The starting design was a nanobody (VHH) that sat against a largely loop-built face of pseudoazurin from Paracoccaceae, using its framework as well as its CDRs.

Target sequence: MKQTRRQHLVMIGGAMAATVASSHAALASGEMHEIDMLNVDPDDRQQRMLFKPAIVRVQPGDSIKFLATDRGHNAQSIDGMTPEGAEAFSGRINEEIEITLDVEGTYGYICQPHQTMGMIGFILVGDFTTNLEDVRTAAGALRGRDTTRRVEEYLAEIDAIATEEGLA

Starting design: EVQLVESGGGLVQPGRSLTLSCAASGFTFEVELEGWYRQAPGKQRELVAAISDEGTMYADSVKGRFTISRDNAKNSIYLQMNSLRPEDTALYYCARFFYIGGKNFVVWGQGTQVTVSS

Predicted structure:
């Protein structure tokens, strides 16, 4: 009766604390994240020409690999959506580039052939709010009905993430 | 220096066919992707069809009706447009994509008008 309560509490507290600490410290750098370049979303066939996931939350030192799951796509930085001190990236069409992200901030990118069809995405590194105003300003220059709609949706989701994490 | 010139546009009735041509001149770079885009009045420029060494791509709205092809000897691409509809009315542009010095570049033609009307 009394032993069961203490034993239960210790196991839960110890395991959760160790897991959380290990996860944050050990996985903060060096983790690989994959983003599919797609003609159609397999989970919603009405969505076309997209990166999946379109918003990726990572830590400094993590890497992104863009997968040419469907052909005819690339990933390249949007002007004004690269944190200061970071390098822009520009993949060839069909190229599965790998990038390592050391500088905190929000990285906005597009598929150049499909930029007006909403094929954009965002990578959120560490304190991603550091350049978020620049990202919003640069987003104002984007064109295309599907692109404008998705950018509004993604930026709203990014704001929600910032609030949930106590960064906003 | 690189120039793309479209031709073959015109006024046609619904259900008819047209062939667009795009001839390129004056470049020395390897082409990553070539294609046809279109822009209807009051709308955004959209990809219609594209071709590379690895295959072809089509917008859903034109699949089964349009065919892109390439003739490297003539440095040209073509768009065969069958079963034309009024919604295919647009200014049609060809484009070529290059990868130079780690960056993507695009060259556009001036466009050729296609009007599908009764």
């Amino acid at each position: 009766m009394k032993q069961t309560r203490r034993q239960h509490l210790v196991m839960i507290g110890g395991a959760m604390a160790a897991t959380v600490a290990s996860s944050h410290a050990a996985l903060a750098s060096g983790e690989m994240h994959e983003i599919d370049m797609l003609n159609v979303d397999p989970d919603d066939r009405q969505q076309r020409m997209l990166f999946k996931p379109a918003i990726v939350r990572v830590q400094p030192g993590d890497s992104i690999k863009f997968l040419a799951t469907d052909r005819g796509h690339n990933a390249q930085s949007i002007d004004g959506m690269t944190p200061e001190g970071a390098e822009a990236f520009s993949g060839r069409i069909n190229e599965e580039i790998e990038i390592t992200l050391d500088v905190e901030g929000t990285y906005g990118y597009i598929c150049q052939p499909h930029q007006t069809m909403g094929m954009i995405g965002f990578i959120l590194v560490g304190d991603f709010t550091t350049n978020l105003e620049d990202v919003r300003t640069a987003a104002g220059a984007l064109r295309g009905r599907d692109t404008t709609r998705r950018v509004e949706e993604y930026l709203a989701e990014i704001d929600a993430i910032a609030t949930e994490e106590g960064l906003a | 220096e690189v120039q793309l010139v479209e031709s073959g546009g015109g006024l046609v009735q619904p259900g008819r066919s047209l062939t667009l041509s795009c001839a390129a001149s004056g470049f020395t770079f390897e082409v990553e992707l070539e294609g046809w885009y279109r822009q209807a009045p009051g709308k955004q420029r959209e990809l219609v069809a594209a071709i590379s060494d690895e295959g072809t791509m089509y917008a859903d709205s034109v699949k089964g009706r349009f065919t892109i092809s390439r003739d490297n000897a003539k440095n040209s691409i073509y768009l065969q447009m069958n079963s034309l509809r009024p919604e295919d009315t647009a200014l049609y542009y060809c484009a070529r994509f290059f990868y130079i010095g780690g960056k993507n570049f695009v060259v556009w033609g001036q466009g050729t008008q296609v009007t599908v009307s009764s």

Structures and outcomes alike were computed: a model's assessment of the interface, not an experiment, decided each verdict. Numbering runs sequentially along each chain, not by an antibody scheme.

In CDR3, F97 rested on target I93, Q112 and P113, while Y99 lay against target R92 and hydrogen-bonded to the S90 backbone. Binder N104 hydrogen-bonded to target Q76, S90 and the G91 backbone. L33 in CDR1 also covered target I93 and P113. In CDR2, E54 formed a salt bridge with target R71 and a hydrogen bond to N94, and M57 leaned on target G72. Framework residues Y37, R45, L47 and D60 met target P113, T116, H114 and R48, respectively.

The first mutant, F97R+N104R, was predicted to impair binding severely. The model could not place it reliably. Long, charged arginines probably suited neither the nonpolar patch under F97 nor the close hydrogen bonding of N104.

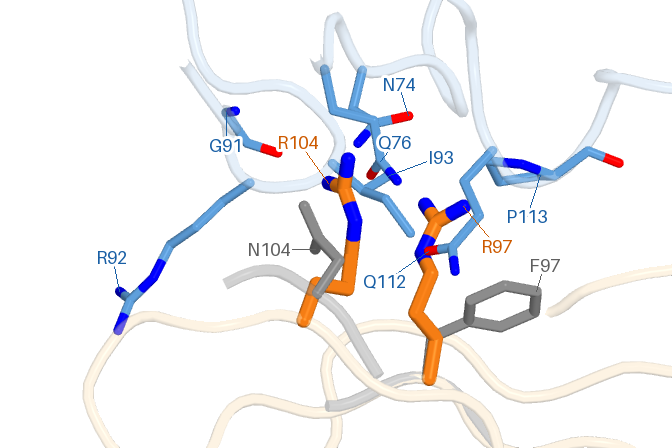
F97R+N104R overlaid on the earlier pose, with old side chains gray, new ones orange and target residues, including Q76, I93 and P113, blue. Only one of the repeated predictions is pictured each time, with dashes for its possible hydrogen bonds; the text goes by what most predictions agree on, which may be fewer bonds.

With L33F+Y99F, the modelled interface deteriorated. F33 still covered target I93 and P113, but F99, lacking the hydroxyl, lost the bond to target S90 and also came away from R92. That lost packing may have mattered, although neither change was isolated.

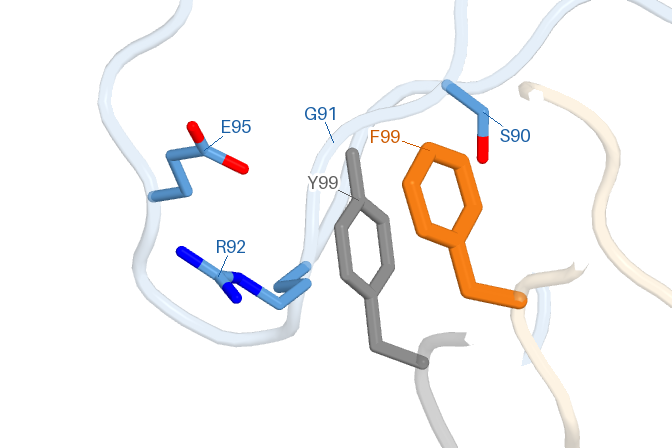
Y99F beside target S90, G91 and R92.

F97R+G102M was far less likely to bind, by the model, and had no dependable pose. G102 in CDR3 had only grazed target S90. Charge against target I93 and lost glycine flexibility were both plausible causes.

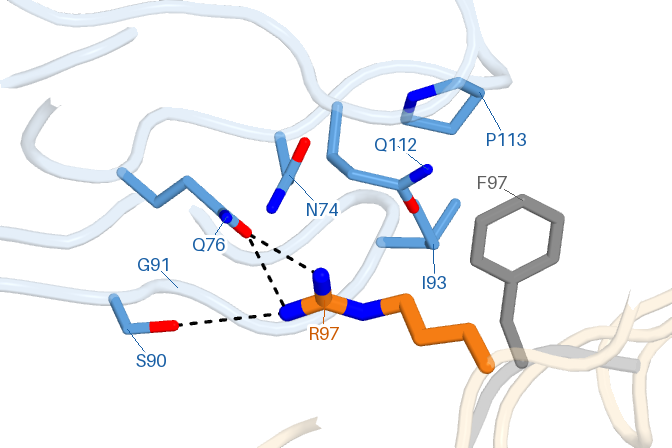
F97R among target I93, Q112 and P113.

E32I+G102T was predicted to be very damaging, leaving the placement uncertain. E32 in CDR1 had only brushed target R92 and I93, so contacts explained little. The acid may have attracted that arginine, or CDR3 may have needed its glycine.

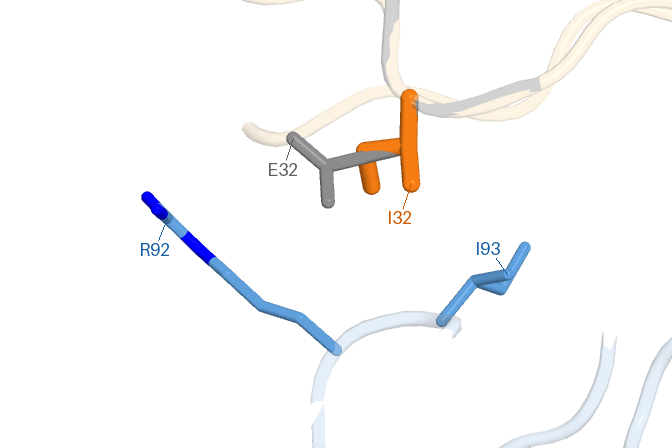
E32I overlaid on the earlier pose near target R92 and I93.

The model found E54D+M57I tolerated, with no clear gain, so the start remained the running best. The shorter D54 kept the hydrogen bond to target N94 and traded the R71 salt bridge for a bond through its own backbone. I57 made only glancing contact with target G72.

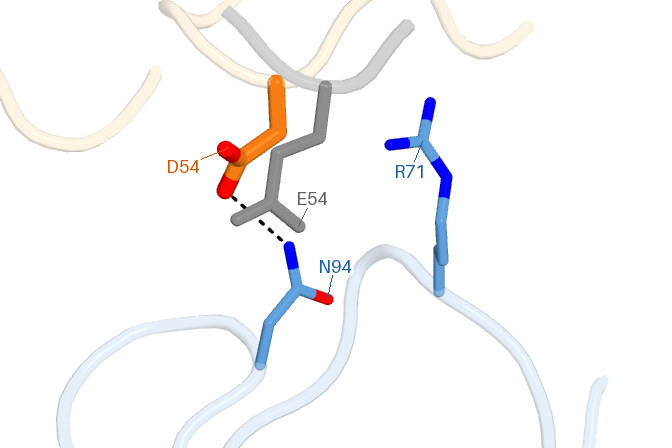
E54D with target R71 and N94.

The modelled interface deteriorated sharply with E32A+Y99Q+N104L. No reliable pose emerged. The changes removed an acid and a ring near target R92, and leucine's side chain could not reproduce the hydrogen bonds of binder N104.

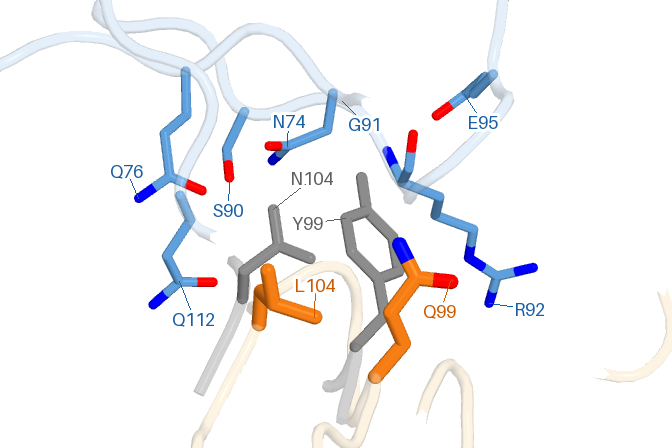
Y99Q and N104L on the earlier pose, near target Q76, S90 and R92.

K103T+N104L was predicted to impair binding greatly and could not be positioned with confidence. Since K103 in CDR3 had hardly met target S90, losing the amide at 104 seemed the likelier cause.

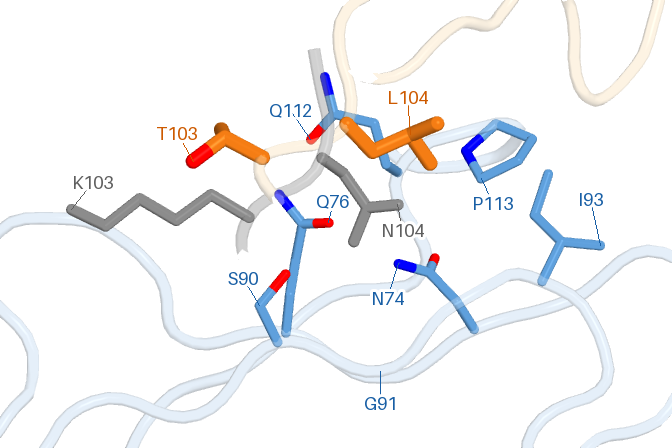
K103T+N104L beside target Q76, S90 and G91.

By the model, M57E+K103V was less likely to bind. Its pose was uncertain, but replacing the methionine against target G72 with a carboxylate may have imposed a cost for shedding water.

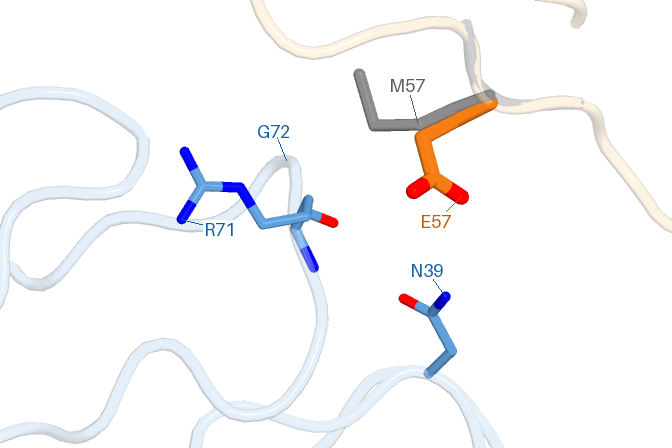
M57E on the earlier pose, near target N39, R71 and G72.

For E32D+G102Y+N104G, the predicted damage was large, and the model settled on no clear pose. Position 32 kept its charge, whereas CDR3 lost the amide that engaged target Q76 and S90 and gained bulk at a glycine. Either could have unsettled the loop.

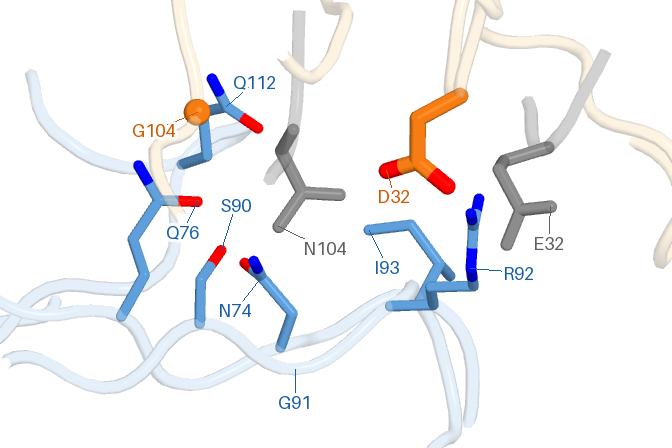
E32D and N104G with target Q76, S90 and R92.

Y99G+K103R made binding much less likely in the model. No trustworthy placement remained. Arginine preserved the charge at 103, while glycine removed the ring lying on target R92 and perhaps loosened CDR3.

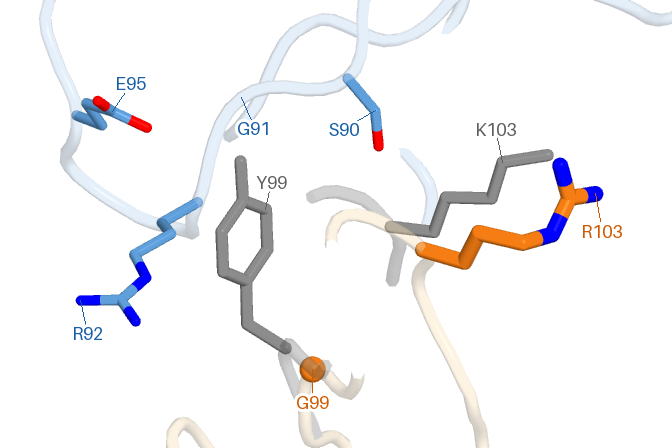
Y99G+K103R overlaid on the earlier pose beside target S90 and R92.

L33V+N104Y was predicted to be heavily damaging, with its pose unresolved. Valine had less reach toward target I93 and P113, and tyrosine was probably too large for the polar site that asparagine had occupied.

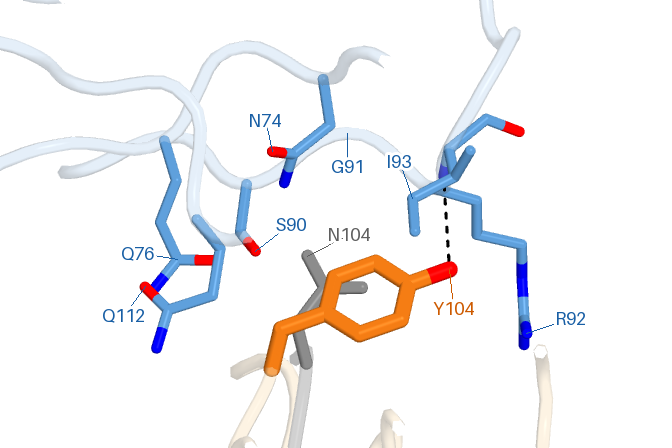
N104Y among target Q76, S90 and G91.

With E32V+G102Q, the modelled interface deteriorated badly and no firm pose was found. As with E32I+G102T, the faint original contacts did not explain this, and the loss of the acid could not be separated from that of the glycine.

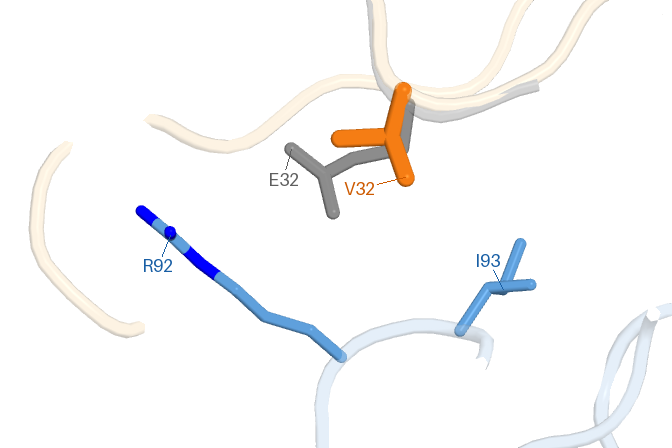
E32V on the earlier pose, beside target R92 and I93.

Y99L+N104R+V106L was far less likely to bind, by the model, which gave no reliable placement. V106 in CDR3 had merely skimmed target Q112, so suspicion fell more on the lost ring at 99 and amide at 104.

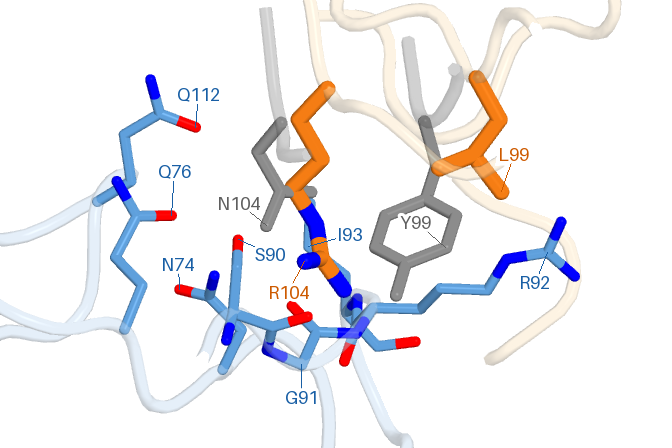
Y99L and N104R on the earlier pose, near target Q76, S90 and R92.

E32L+E54D+Y99W was predicted to impair binding strongly. Its contacts were uncertain. Because D54 had been tolerated earlier, the likelier trouble lay near target R92, where an acid disappeared and a larger ring arrived.

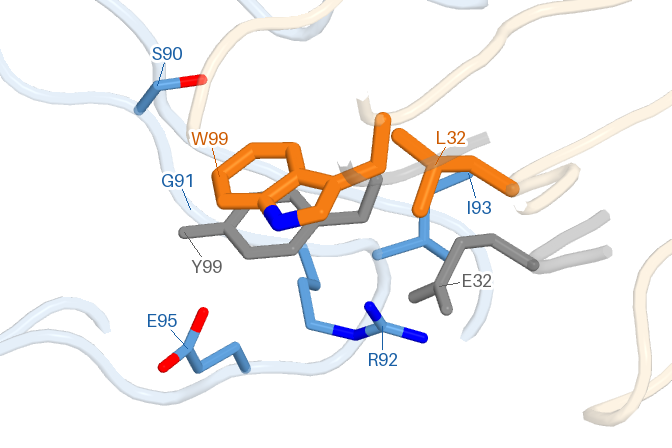
E32L and Y99W with target S90, R92 and I93.

E54D+Y99H was predicted to improve binding and became the running best. D54 both packed against target R71 and formed a salt bridge with it, giving up the bond to N94. H99 stayed on target R92 without bonding to S90, suggesting that the packing mattered more than tyrosine's hydroxyl. Neither change could be credited alone.

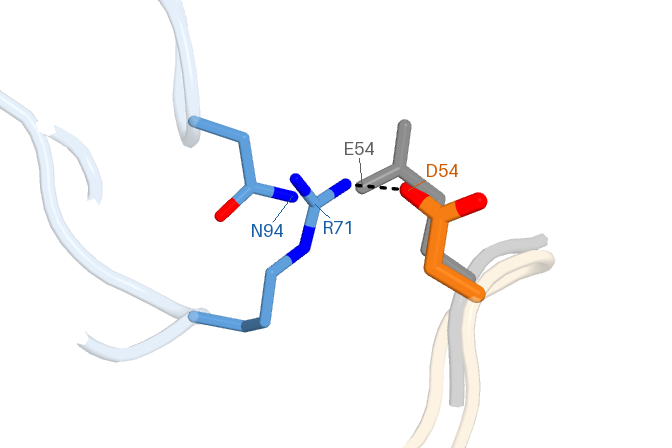
E54D beside target R71 and N94.

Adding S52D+F105H improved the modelled interface, and both changes were carried forward. S52 in CDR2 had lacked a steady partner, whereas D52 formed a salt bridge with target R71 and a hydrogen bond to N94. H105 in CDR3, like the phenylalanine, scarcely reached target Q112. Elsewhere, the N104 backbone gained a bond to target S90, and D54 stopped packing against target R71. The new acid seemed the likelier contributor, though it was not tested separately.

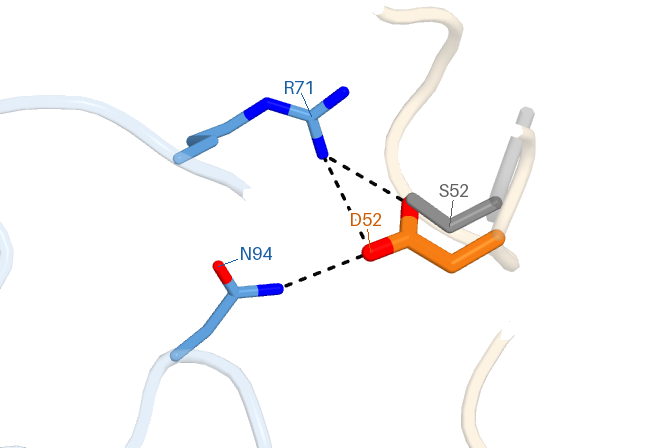
S52D with target R71 and N94.

Against this running best, E32T+L33W+F97V was predicted to be damaging and was dropped. T32 lost the salt bridge that E32 had by then formed with target R92. W33 kept target I93 but left P113 for R71 and G72, and the smaller V97 lost target Q112. Binder Y37 moved from target P113 to H114 and M117, and binder Q44 lost its bond to the target R145 backbone, suggesting that the framework had shifted.

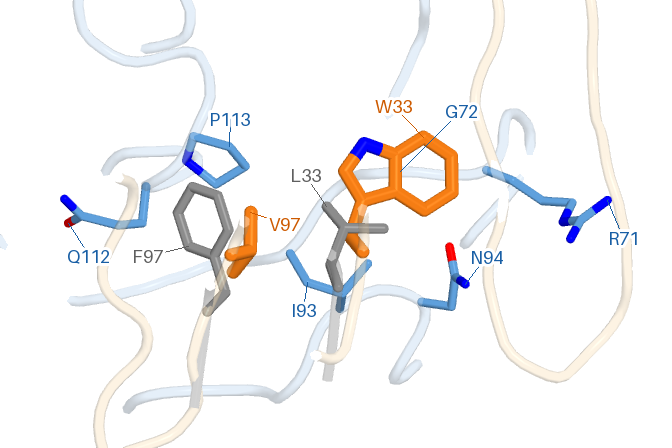
L33W and F97V among target R71, I93, Q112 and P113.

E32D+M57I+I100V was more likely to bind, by the model, and was kept. D32 preserved the salt bridge with target R92, and I57 lay against target R71 as M57 had come to do. Position 100 in CDR3 had no stable contact before or after, so the contacts did not account for the gain.

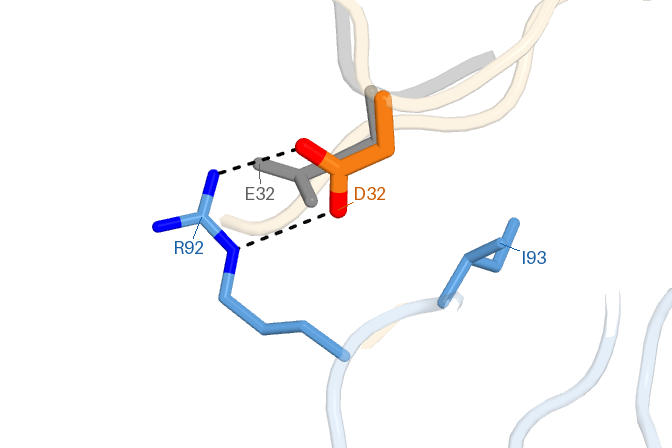
E32D beside target R92 and I93.

That mutant was the overall best, carrying E32D+S52D+E54D+M57I+Y99H+I100V+F105H. Its interface was modelled with confidence, and it was predicted to be far more likely to bind than the start.

Final design: EVQLVESGGGLVQPGRSLTLSCAASGFTFEVDLEGWYRQAPGKQRELVAAIDDDGTIYADSVKGRFTISRDNAKNSIYLQMNSLRPEDTALYYCARFFHVGGKNHVVWGQGTQVTVSS

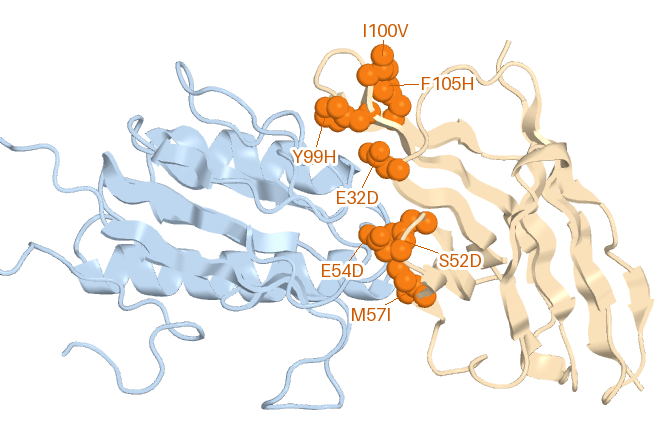
The final complex, with the target pale blue, the binder pale orange and side chains that differ from the start as orange spheres.

Overall, the predictions favored acids facing the target's arginines: binder E30 and D32 at R92, D52 at R71, and D60 at R48. They favored nonpolar L33 and F97 over target I93 and P113, a compact polar ring at 99 against target R92, and asparagine at 104 for target Q76, S90 and G91. The framework supported these contacts, with Y37 on target P113, L47 on target H114 and Q44 along target G144 to D146. Although the changes came in combinations, every mutant that replaced binder N104, F97, L33 or G102, or removed the acid at 32, fared worse, so the predictions favored avoiding those changes.